User: Which surface of this target does the antibody cover? The two proteins are below.
Target, acylphosphatase from Pentapetalae: MSDLNSTSNLKTVRAVIKGRVQGVFYRDWTVENAKELGLKGWVRNRRDGSVEALFSGSLEKVQEMEQRCRRGPPSAIVTGLDVVPCDDDPGSGFERKQTA
Starting antibody Fv, heavy then light: VH: QVHLQQSGAELMKPGASVKISCKATGYDFDEEFTEWVKQRPGHGLEWLGEINPANDLTHYNEKFKGKATFTTDTSSNTAYMQLSSLTSEDSAVYYCSRRFGYIGLDYWGQGTSVTVSS VL: DIVMTQATPSIPVTPGESVSISCRSNKSLVSSNGKNHLYWFLQRPGQSPRLLIFRASKRASGVPDRFSGSGSGTAFTLRISRVEAADVGIYFCLQVLISPFTFGAGTKLELK

Predicted starting complex, target first:
Amino acid sequence: MSDLNSTSNLKTVRAVIKGRVQGVFYRDWTVENAKELGLKGWVRNRRDGSVEALFSGSLEKVQEMEQRCRRGPPSAIVTGLDVVPCDDDPGSGFERKQTA
Amino acid sequence: QVHLQQSGAELMKPGASVKISCKATGYDFDEEFTEWVKQRPGHGLEWLGEINPANDLTHYNEKFKGKATFTTDTSSNTAYMQLSSLTSEDSAVYYCSRRFGYIGLDYWGQGTSVTVSS
Amino acid sequence: DIVMTQATPSIPVTPGESVSISCRSNKSLVSSNGKNHLYWFLQRPGQSPRLLIFRASKRASGVPDRFSGSGSGTAFTLRISRVEAADVGIYFCLQVLISPFTFGAGTKLELK
Repeated sequence: MSDLNSTSNLKTVRAVIKGRVQGVFYRDWTVENAKELGLKGWVRNRRDGSVEALFSGSLEKVQEMEQRCRRGPPSAIVTGLDVVPCDDDPGSGFERKQTA
Repeated sequence: QVHLQQSGAELMKPGASVKISCKATGYDFDEEFTEWVKQRPGHGLEWLGEINPANDLTHYNEKFKGKATFTTDTSSNTAYMQLSSLTSEDSAVYYCSRRFGYIGLDYWGQGTSVTVSS
Repeated sequence: DIVMTQATPSIPVTPGESVSISCRSNKSLVSSNGKNHLYWFLQRPGQSPRLLIFRASKRASGVPDRFSGSGSGTAFTLRISRVEAADVGIYFCLQVLISPFTFGAGTKLELK
């Protein structure tokens, strides 16, 4: 059963962030930002050098997180951001996941 | 218990190469970057760079690019640093460390002394 | 490269005193989220460095509360209250905002 508090188009997306994004605190930065926005999901490194995340929450907060990811933490150089709708279960919080 | 065990001291001749090992236990080696740091007597600490064991992604301090080369063996949870074309400027203690997110360099190896004699 | 300056190379102290160690950077270490990417380490004689403070003010696990970090931007302070013999060694600051990561030259704490 969905939450009773909003009809604001709850949204789940999967994001793949490309560039110089590993070794720049991208995962911890993502956890802090997602929690600030009240999002659920996860973030992980991928073996191909990208960062992957799942973001779930209100449309406005998911869109804000996407904009933040285009910049990333200070040392990041983001060269691409691919975002697709996703049906995956976001879980109950926001956490780091094992590298895939 | 997180532990980083480095290989023993090395006495080297100029022009040679040396390979230092750093064996990790007590954490998931593949999930954290391994950092390398140089300390010369009378000088401070210098960051040499880092490696991601999961994919061998490396970041070198430009000052040491070509001098230091980082590799890992994930089957043995061991990071390596090779120093090439040794000179007296390479005489130092070398440390490996784990970088754990925002906490940073929270565990360090015991150090490996490299002495380059003329 | 970001230059980290610890202007005082050595500080003599008596056990029980409080001491402050300064570290300055030539560029702001504040990220866009207001966090300072400044770290403090102690290297005791004959030992490897030990993390004391991360992100300017957070104590690492197992570090006594008599160690505290403060400051923001370009100026940072490590304060040690009630100095003990075990606190002898060299204190380094480190910035991790921008690669290459760079250390200060160190401040040696010595017992009188």

Model: It covers one continuous patch of acylphosphatase, a small enzyme that hydrolyses acyl phosphates. Counting straight along each chain, the patch centres on the loop Q22 to F25 and the helix behind it, where R27, D28, W29, E32 and E36 face the antibody. Around these lie R20, N45 and R47, the prolines P73 and P74 with S75, and the tail at R96 to T99. Basic side chains are plentiful, the helix adds some acids, and F25 and the prolines are greasy.

The heavy chain sits over the Q22 loop, R47 and the tail, while the light chain covers the prolines and part of the helix. All structures here are computed models, and every verdict on binding is a prediction drawn from the modelled interface, not a measurement.

User: The first candidate is heavy F33→Y/N55→Q. F33, in CDR-H1, packs against Q22 and G23. N55, in CDR-H2, hydrogen-bonds to Q22 and to the backbone of R47. Is this candidate expected to keep, gain or lose binding?

Model: Likely to lose binding, and by a wide margin. The model finds no dependable placement for either new side chain, so there are no new contacts to compare. Both edits are conservative on paper, and nothing here shows which one does the damage. The reference stays as the starting design.

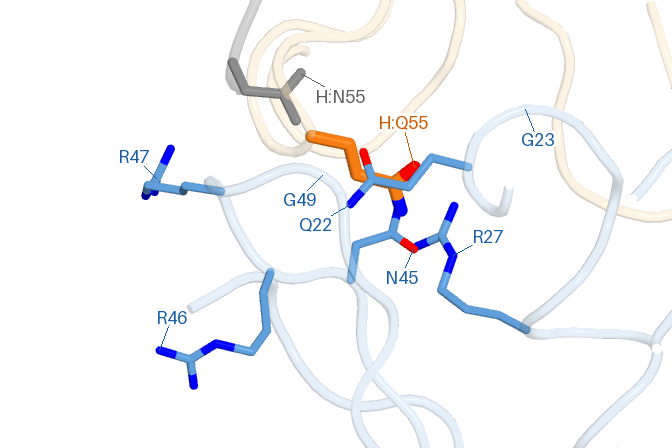
Heavy N55→Q near target Q22, R47 and G49, with the old side chain gray, the new one orange and the target blue. Dashes in these pictures mark polar contacts in a single prediction; the description keeps to bonds found in a majority of the models.

User: Next is heavy R99→Q with light S32→P/I98→Q. R99, in CDR-H3, packs on G23 and F25 and hydrogen-bonds to the backbone of G23. S32, in CDR-L1, has no steady contact, and I98, in CDR-L3, only grazes S75. Is the interaction with the target likely to be reinforced?

Model: Yes, likely reinforced. Q99 still packs on F25 but gives up G23 and its hydrogen bond. P32 lightly touches P74, and Q98 grazes S75 as I98 did. The contacts alone don't explain a gain. One possible reason is charge: R99 adds a positive group to a patch already rich in arginine, and glutamine removes it. All three edits carry forward into the reference.

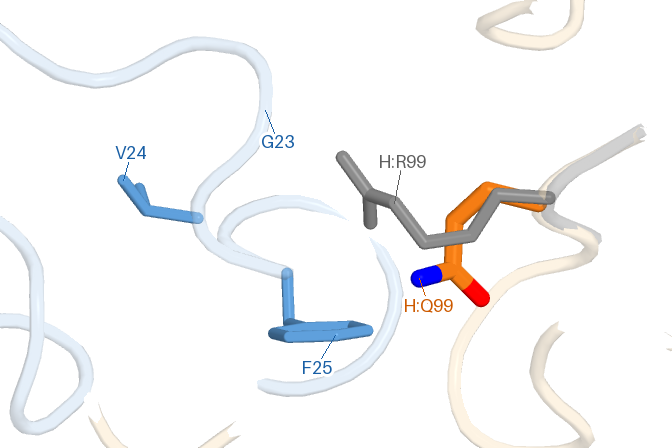
Heavy R99→Q beside target G23, V24 and F25.

User: On that reference, take light H37→W/L97→Y. H37, in CDR-L1, barely reaches P74. L97, in CDR-L3, packs on P74 and its backbone hydrogen-bonds to S75. Which is predicted to bind the target more tightly, the candidate or the reference?

Model: The candidate. W37 now packs on F25, P73 and P74, while Y97 keeps both the P74 packing and the backbone pairing with S75. Elsewhere, heavy Y102 gains a hydrogen bond to E32, and light S99 gains one to R20. The likely reason is the broad aromatic face of tryptophan, which suits prolines and a phenylalanine. Both edits join the reference.

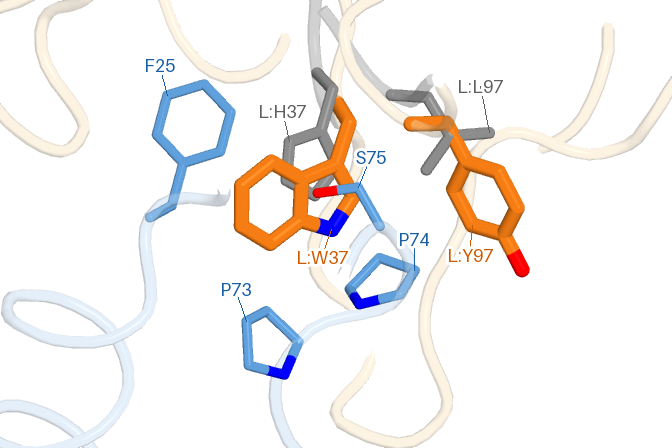
Light H37→W and L97→Y against target F25, P73, P74 and S75.

User: Now heavy Y102→L with light V96→L. Y102, in CDR-H3, packs on F25, D28, W29 and E32, hydrogen-bonds to E32, and has a backbone hydrogen bond to D28. V96, in CDR-L3, packs on F25. In terms of predicted binding, is that an improvement or a regression?

Model: A regression. L102 keeps its packing on D28 and E32 but loses F25, W29 and both hydrogen bonds. L96 still packs on F25. The lost contacts around 102 may be the cause, though the paired edit leaves that open. The reference is unchanged.

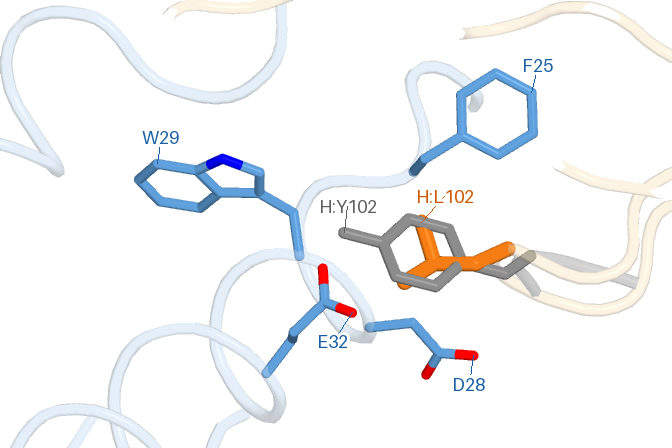
Heavy Y102→L facing target F25, D28, W29 and E32.

User: What about a different ring at the same place, heavy Y102→H, together with light Y97→F? Y102 has the contacts just described, and Y97 packs on P74 and pairs with S75 through its backbone. Would this candidate be preferred over the reference for engaging the target?

Model: No, the reference is predicted to bind much better. Yet H102 still packs on F25, D28 and E32, keeps its hydrogen bonds to D28 and E32, and adds one to the backbone of W29. F97 repeats the contacts of Y97. The only other loss is the packing of light W37 on P73. These contacts don't account for so large a drop. The reference stays put.

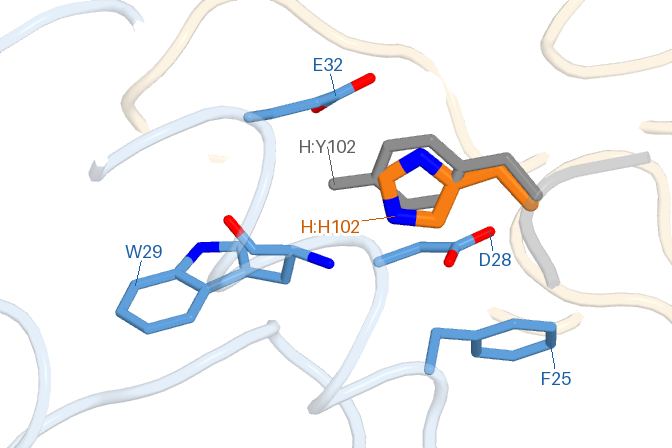
Heavy Y102→H facing target F25, D28, W29 and E32.

User: Heavy F33→Y/N55→Y comes next. F33 still packs on Q22 and G23, and N55 still hydrogen-bonds to Q22 and the backbone of R47. Is it expected to keep, gain or lose binding?

Model: Likely to lose binding, again heavily. Neither tyrosine settles into a reliable modelled position, so the contacts offer no explanation. F33→Y also appears in the first candidate, which makes it a suspect, but N55 changes in both. The reference is kept.

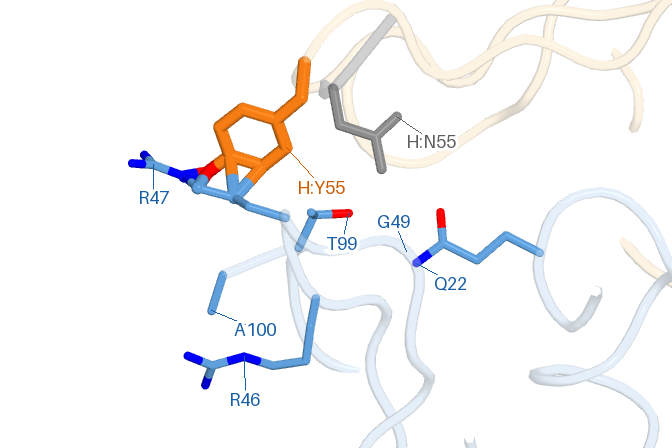
Heavy N55→Y near target Q22, R46, R47 and T99.

User: Consider heavy F33→R/Y102→D with light F101→Y. F33 touches Q22 and G23, Y102 spans F25 to E32 on the helix side, and F101, in CDR-L3, packs on F25. Is the interaction likely to be reinforced?

Model: No, likely undermined, and severely. The model has no trustworthy pose for any of the three new residues. One plausible contributor is D102, an acid placed where the target already presents D28 and E32. The three edits can't be separated, so the reference remains.

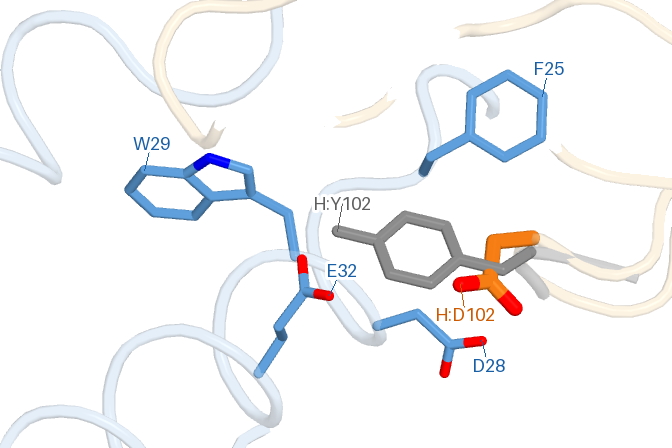
Heavy Y102→D facing target F25, D28, W29 and E32.

User: Then heavy G101→L/Y102→V, both in CDR-H3. G101 only brushes F25, D28 and R96, while Y102 has its usual packing and hydrogen bonds. Which is predicted to bind more tightly, this candidate or the reference?

Model: The reference does. L101 gains packing on D28 and R96, and heavy Q99 now packs on G23 and hydrogen-bonds to its backbone. Against that, V102 keeps only D28, through packing and a backbone hydrogen bond, and light F101 no longer packs on F25. Lost contact with F25 and the helix probably outweighs the gains. The reference doesn't move.

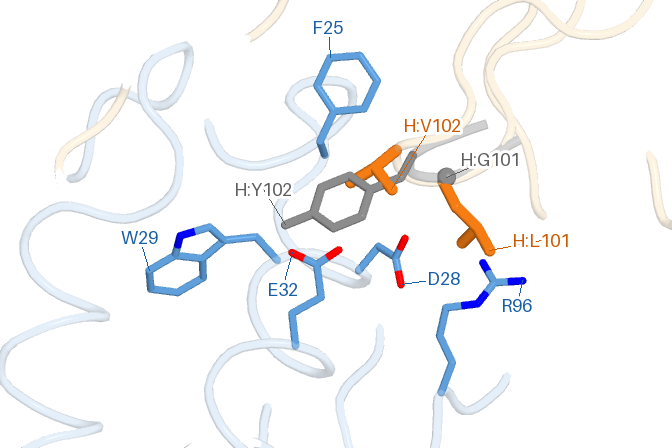
Heavy G101→L and Y102→V near target F25, D28, E32 and R96.

User: Heavy Q99→E with light K35→I/S99→M is next. Heavy Q99 packs on F25. Light K35, in CDR-L1, barely meets E32, and light S99, in CDR-L3, hydrogen-bonds to R20. Is it a predicted improvement or a regression?

Model: Neither; it is expected to perform on par. E99 still packs on F25, and I35 touches E32 as lightly as K35 did. M99 swaps the hydrogen bond to R20 for packing on it, and heavy E50 picks up packing on G23. Small trades of this kind may simply cancel out. With no predicted gain, the reference is retained.

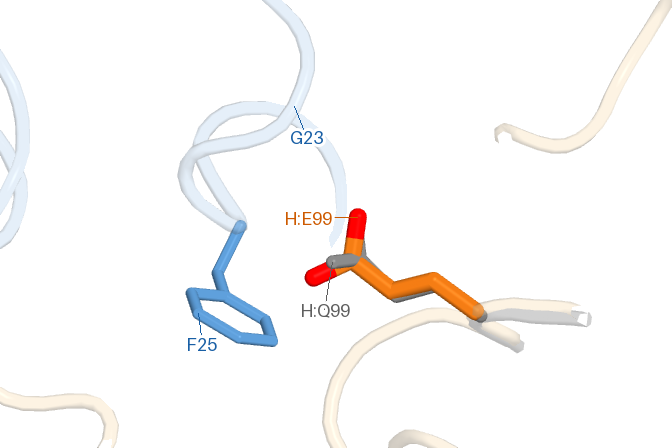
Heavy Q99→E beside target G23 and F25.

User: Now heavy Y102→L/I103→K with light S31→D. Y102 still packs on F25, D28, W29 and E32, with its hydrogen bonds to D28 and E32. I103 has no steady contact, and S31, in CDR-L1, packs on P74. Would this candidate be preferred over the reference?

Model: Yes, it is predicted to bind better. L102 again packs only on D28 and E32, K103 touches nothing steadily, and D31 stays on P74. The gains lie elsewhere: heavy E32 forms a salt bridge with R27, E50 packs on G23, and Q99 hydrogen-bonds to the backbone of G23. The new charge pair with R27 may help offset what Y102 gave up, though no single edit can be credited. All three enter the reference.

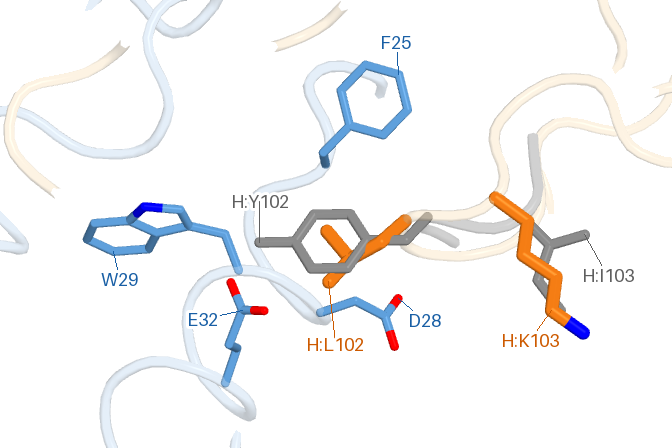
Heavy Y102→L and I103→K near target F25, D28, W29 and E32.

User: On the updated reference, try heavy L57→A/G104→K. L57, in CDR-H2, packs on Q22, and G104, in CDR-H3, grazes F25. Is it expected to keep, gain or lose binding?

Model: Likely to lose binding. A57 no longer reaches the target, while K104 packs on F25. H59 gains a hydrogen bond to R20 and light F101 gains packing on S75, but N55 loses its bond to Q22, Q99 its bond to G23, and E50 its packing. Alanine is probably too short to replace leucine's contact. The reference is unchanged.

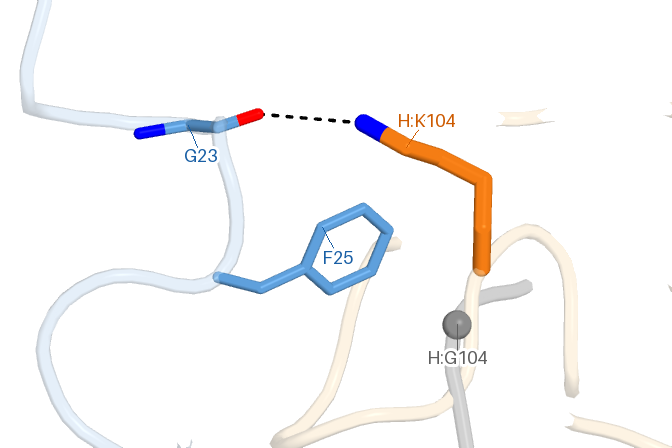
Heavy G104→K beside target G23 and F25.

User: Next, heavy N55→V/G101→R with light P32→A. N55 hydrogen-bonds to Q22 and the backbone of R47, G101 grazes F25 and D28, and P32 now packs on R71. Is the interaction likely to be reinforced?

Model: No, likely undermined. V55 still packs on R47 but makes neither hydrogen bond, as expected of a nonpolar side chain. R101 packs on D28 yet sits near R96, a like charge, and A32 hardly reaches R71. E31 gains a backbone hydrogen bond to R96, but the E32 salt bridge with R27 and the light F101 packing on F25 are gone. The reference holds.

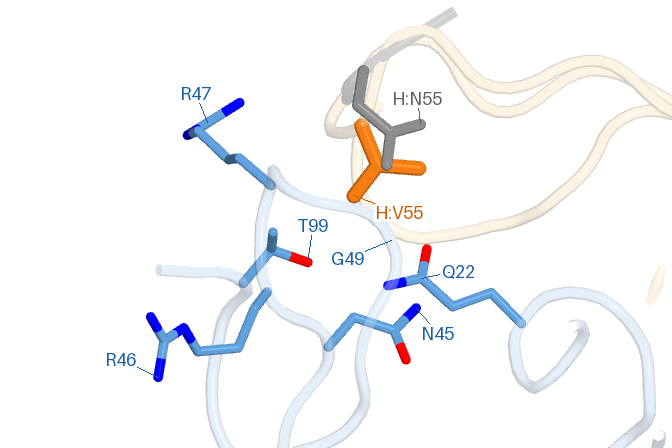
Heavy N55→V near target Q22, R46, R47 and T99.

User: Take heavy E31→K with light P32→T/K35→H. E31, in CDR-H1, forms a salt bridge with R27, packs on Q98 and T99, and hydrogen-bonds to T99. P32 packs on R71, and K35 now forms salt bridges with E32 and E36. Which is predicted to bind more tightly?

Model: The reference does. K31 keeps a backbone hydrogen bond to R27 and packing on Q98, but loses the salt bridge and T99. T32 hydrogen-bonds to R71, and H35 barely meets E32. The likeliest weakness is charge, since K31 puts a positive group beside R27. The reference stays.

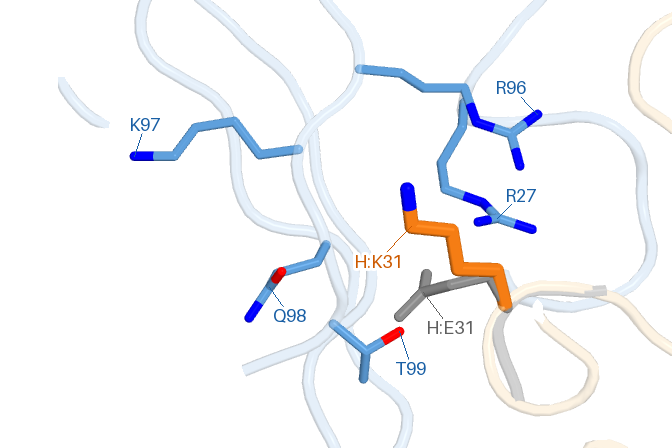
Heavy E31→K near target R27, R96, Q98 and T99.

User: Then heavy L57→I with light K35→H/Y97→S. L57 packs on Q22, K35 bridges E32 and E36, and Y97 packs on P74 while its backbone pairs with S75. Improvement or regression?

Model: Neither; it is predicted to perform on par. I57 lightly touches Q22 and G49, H35 loses both salt bridges, and S97 drops P74 but keeps the backbone pairing with S75. That surviving pairing may help, though the contacts don't really explain why so much loss costs so little. The reference is kept.

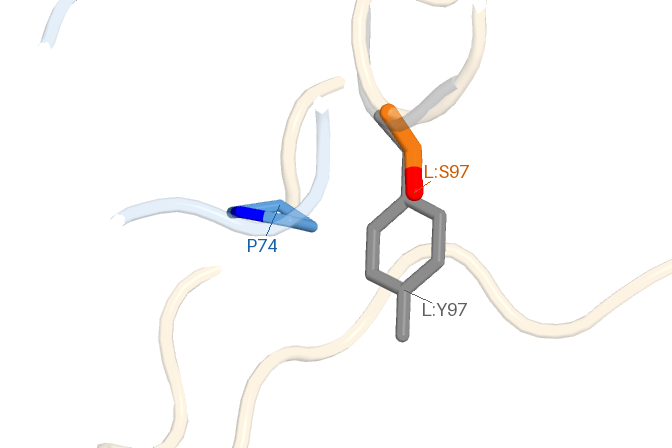
Light Y97→S beside target P74.

User: Last, heavy N52→Y with light K35→G/S99→N. N52, in CDR-H2, hydrogen-bonds to Q22, K35 bridges E32 and E36, and light S99 hydrogen-bonds to R20. Would it be preferred over the reference?

Model: No, the reference is predicted to bind far better. Y52 makes more contacts than N52 did, packing on R27 and N45 and hydrogen-bonding to R27, N45 and T99, but it loses Q22. G35 reaches nothing, and N99 only brushes R20 and S75. E32 also loses its salt bridge with R27, and Q99 its bond to G23. The bulkier tyrosine may disturb its neighbours, but the three edits aren't separated.

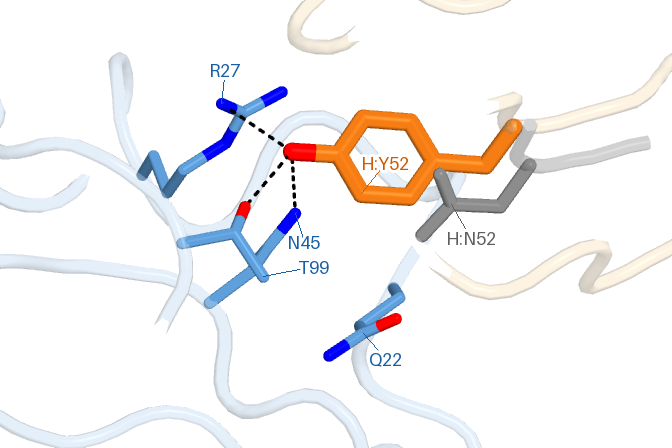
Heavy N52→Y near target Q22, R27, N45 and T99.

User: Which design ends up best, and what does this target want from a binder?

Model: The best is the reference set by heavy Y102→L/I103→K with light S31→D, which also carries heavy R99→Q and light S32→P, H37→W, L97→Y and I98→Q. It is predicted to bind far better than the start.
Final design: VH: QVHLQQSGAELMKPGASVKISCKATGYDFDEEFTEWVKQRPGHGLEWLGEINPANDLTHYNEKFKGKATFTTDTSSNTAYMQLSSLTSEDSAVYYCSRQFGLKGLDYWGQGTSVTVSS VL: DIVMTQATPSIPVTPGESVSISCRSNKSLVDPNGKNWLYWFLQRPGQSPRLLIFRASKRASGVPDRFSGSGSGTAFTLRISRVEAADVGIYFCLQVYQSPFTFGAGTKLELK

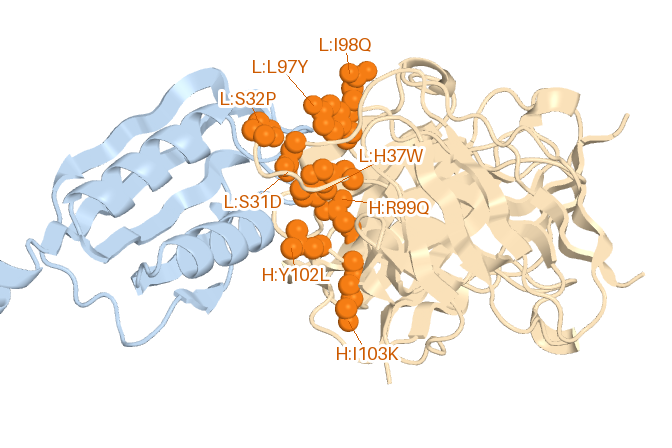
The whole final complex, target pale blue and antibody pale orange, with side chains that differ from the start as orange spheres.

The predictions favor acids at heavy 31 and 32, facing R27 and R96, and advise against lysine at 31. They favor keeping F33 on Q22 and G23: all three candidates that change it lose their pose, though it is never edited alone. Small polar N52 and N55 suit Q22 and the R47 backbone, and every candidate replacing either one falls. At 57, a branched greasy residue looks safer than alanine.

In CDR-H3, glutamine or glutamate at 99 both look acceptable. Glycine at 101 seems better left alone, as leucine and arginine both appear in weaker candidates. Position 102 depends on its company: leucine falls alongside light V96→L but succeeds with K103 and light D31, while histidine, valine and aspartate all appear in losing candidates.

On the light chain, an aromatic W37 suits F25 and the prolines. At 97 the backbone pairing with S75 persists in every variant, and the side chain looks flexible. K35 can bridge E32 and E36, yet histidine there appears in a candidate that holds level. Above all, the predictions warn against adding positive charge near the arginines, and against judging an edit by its number of contacts.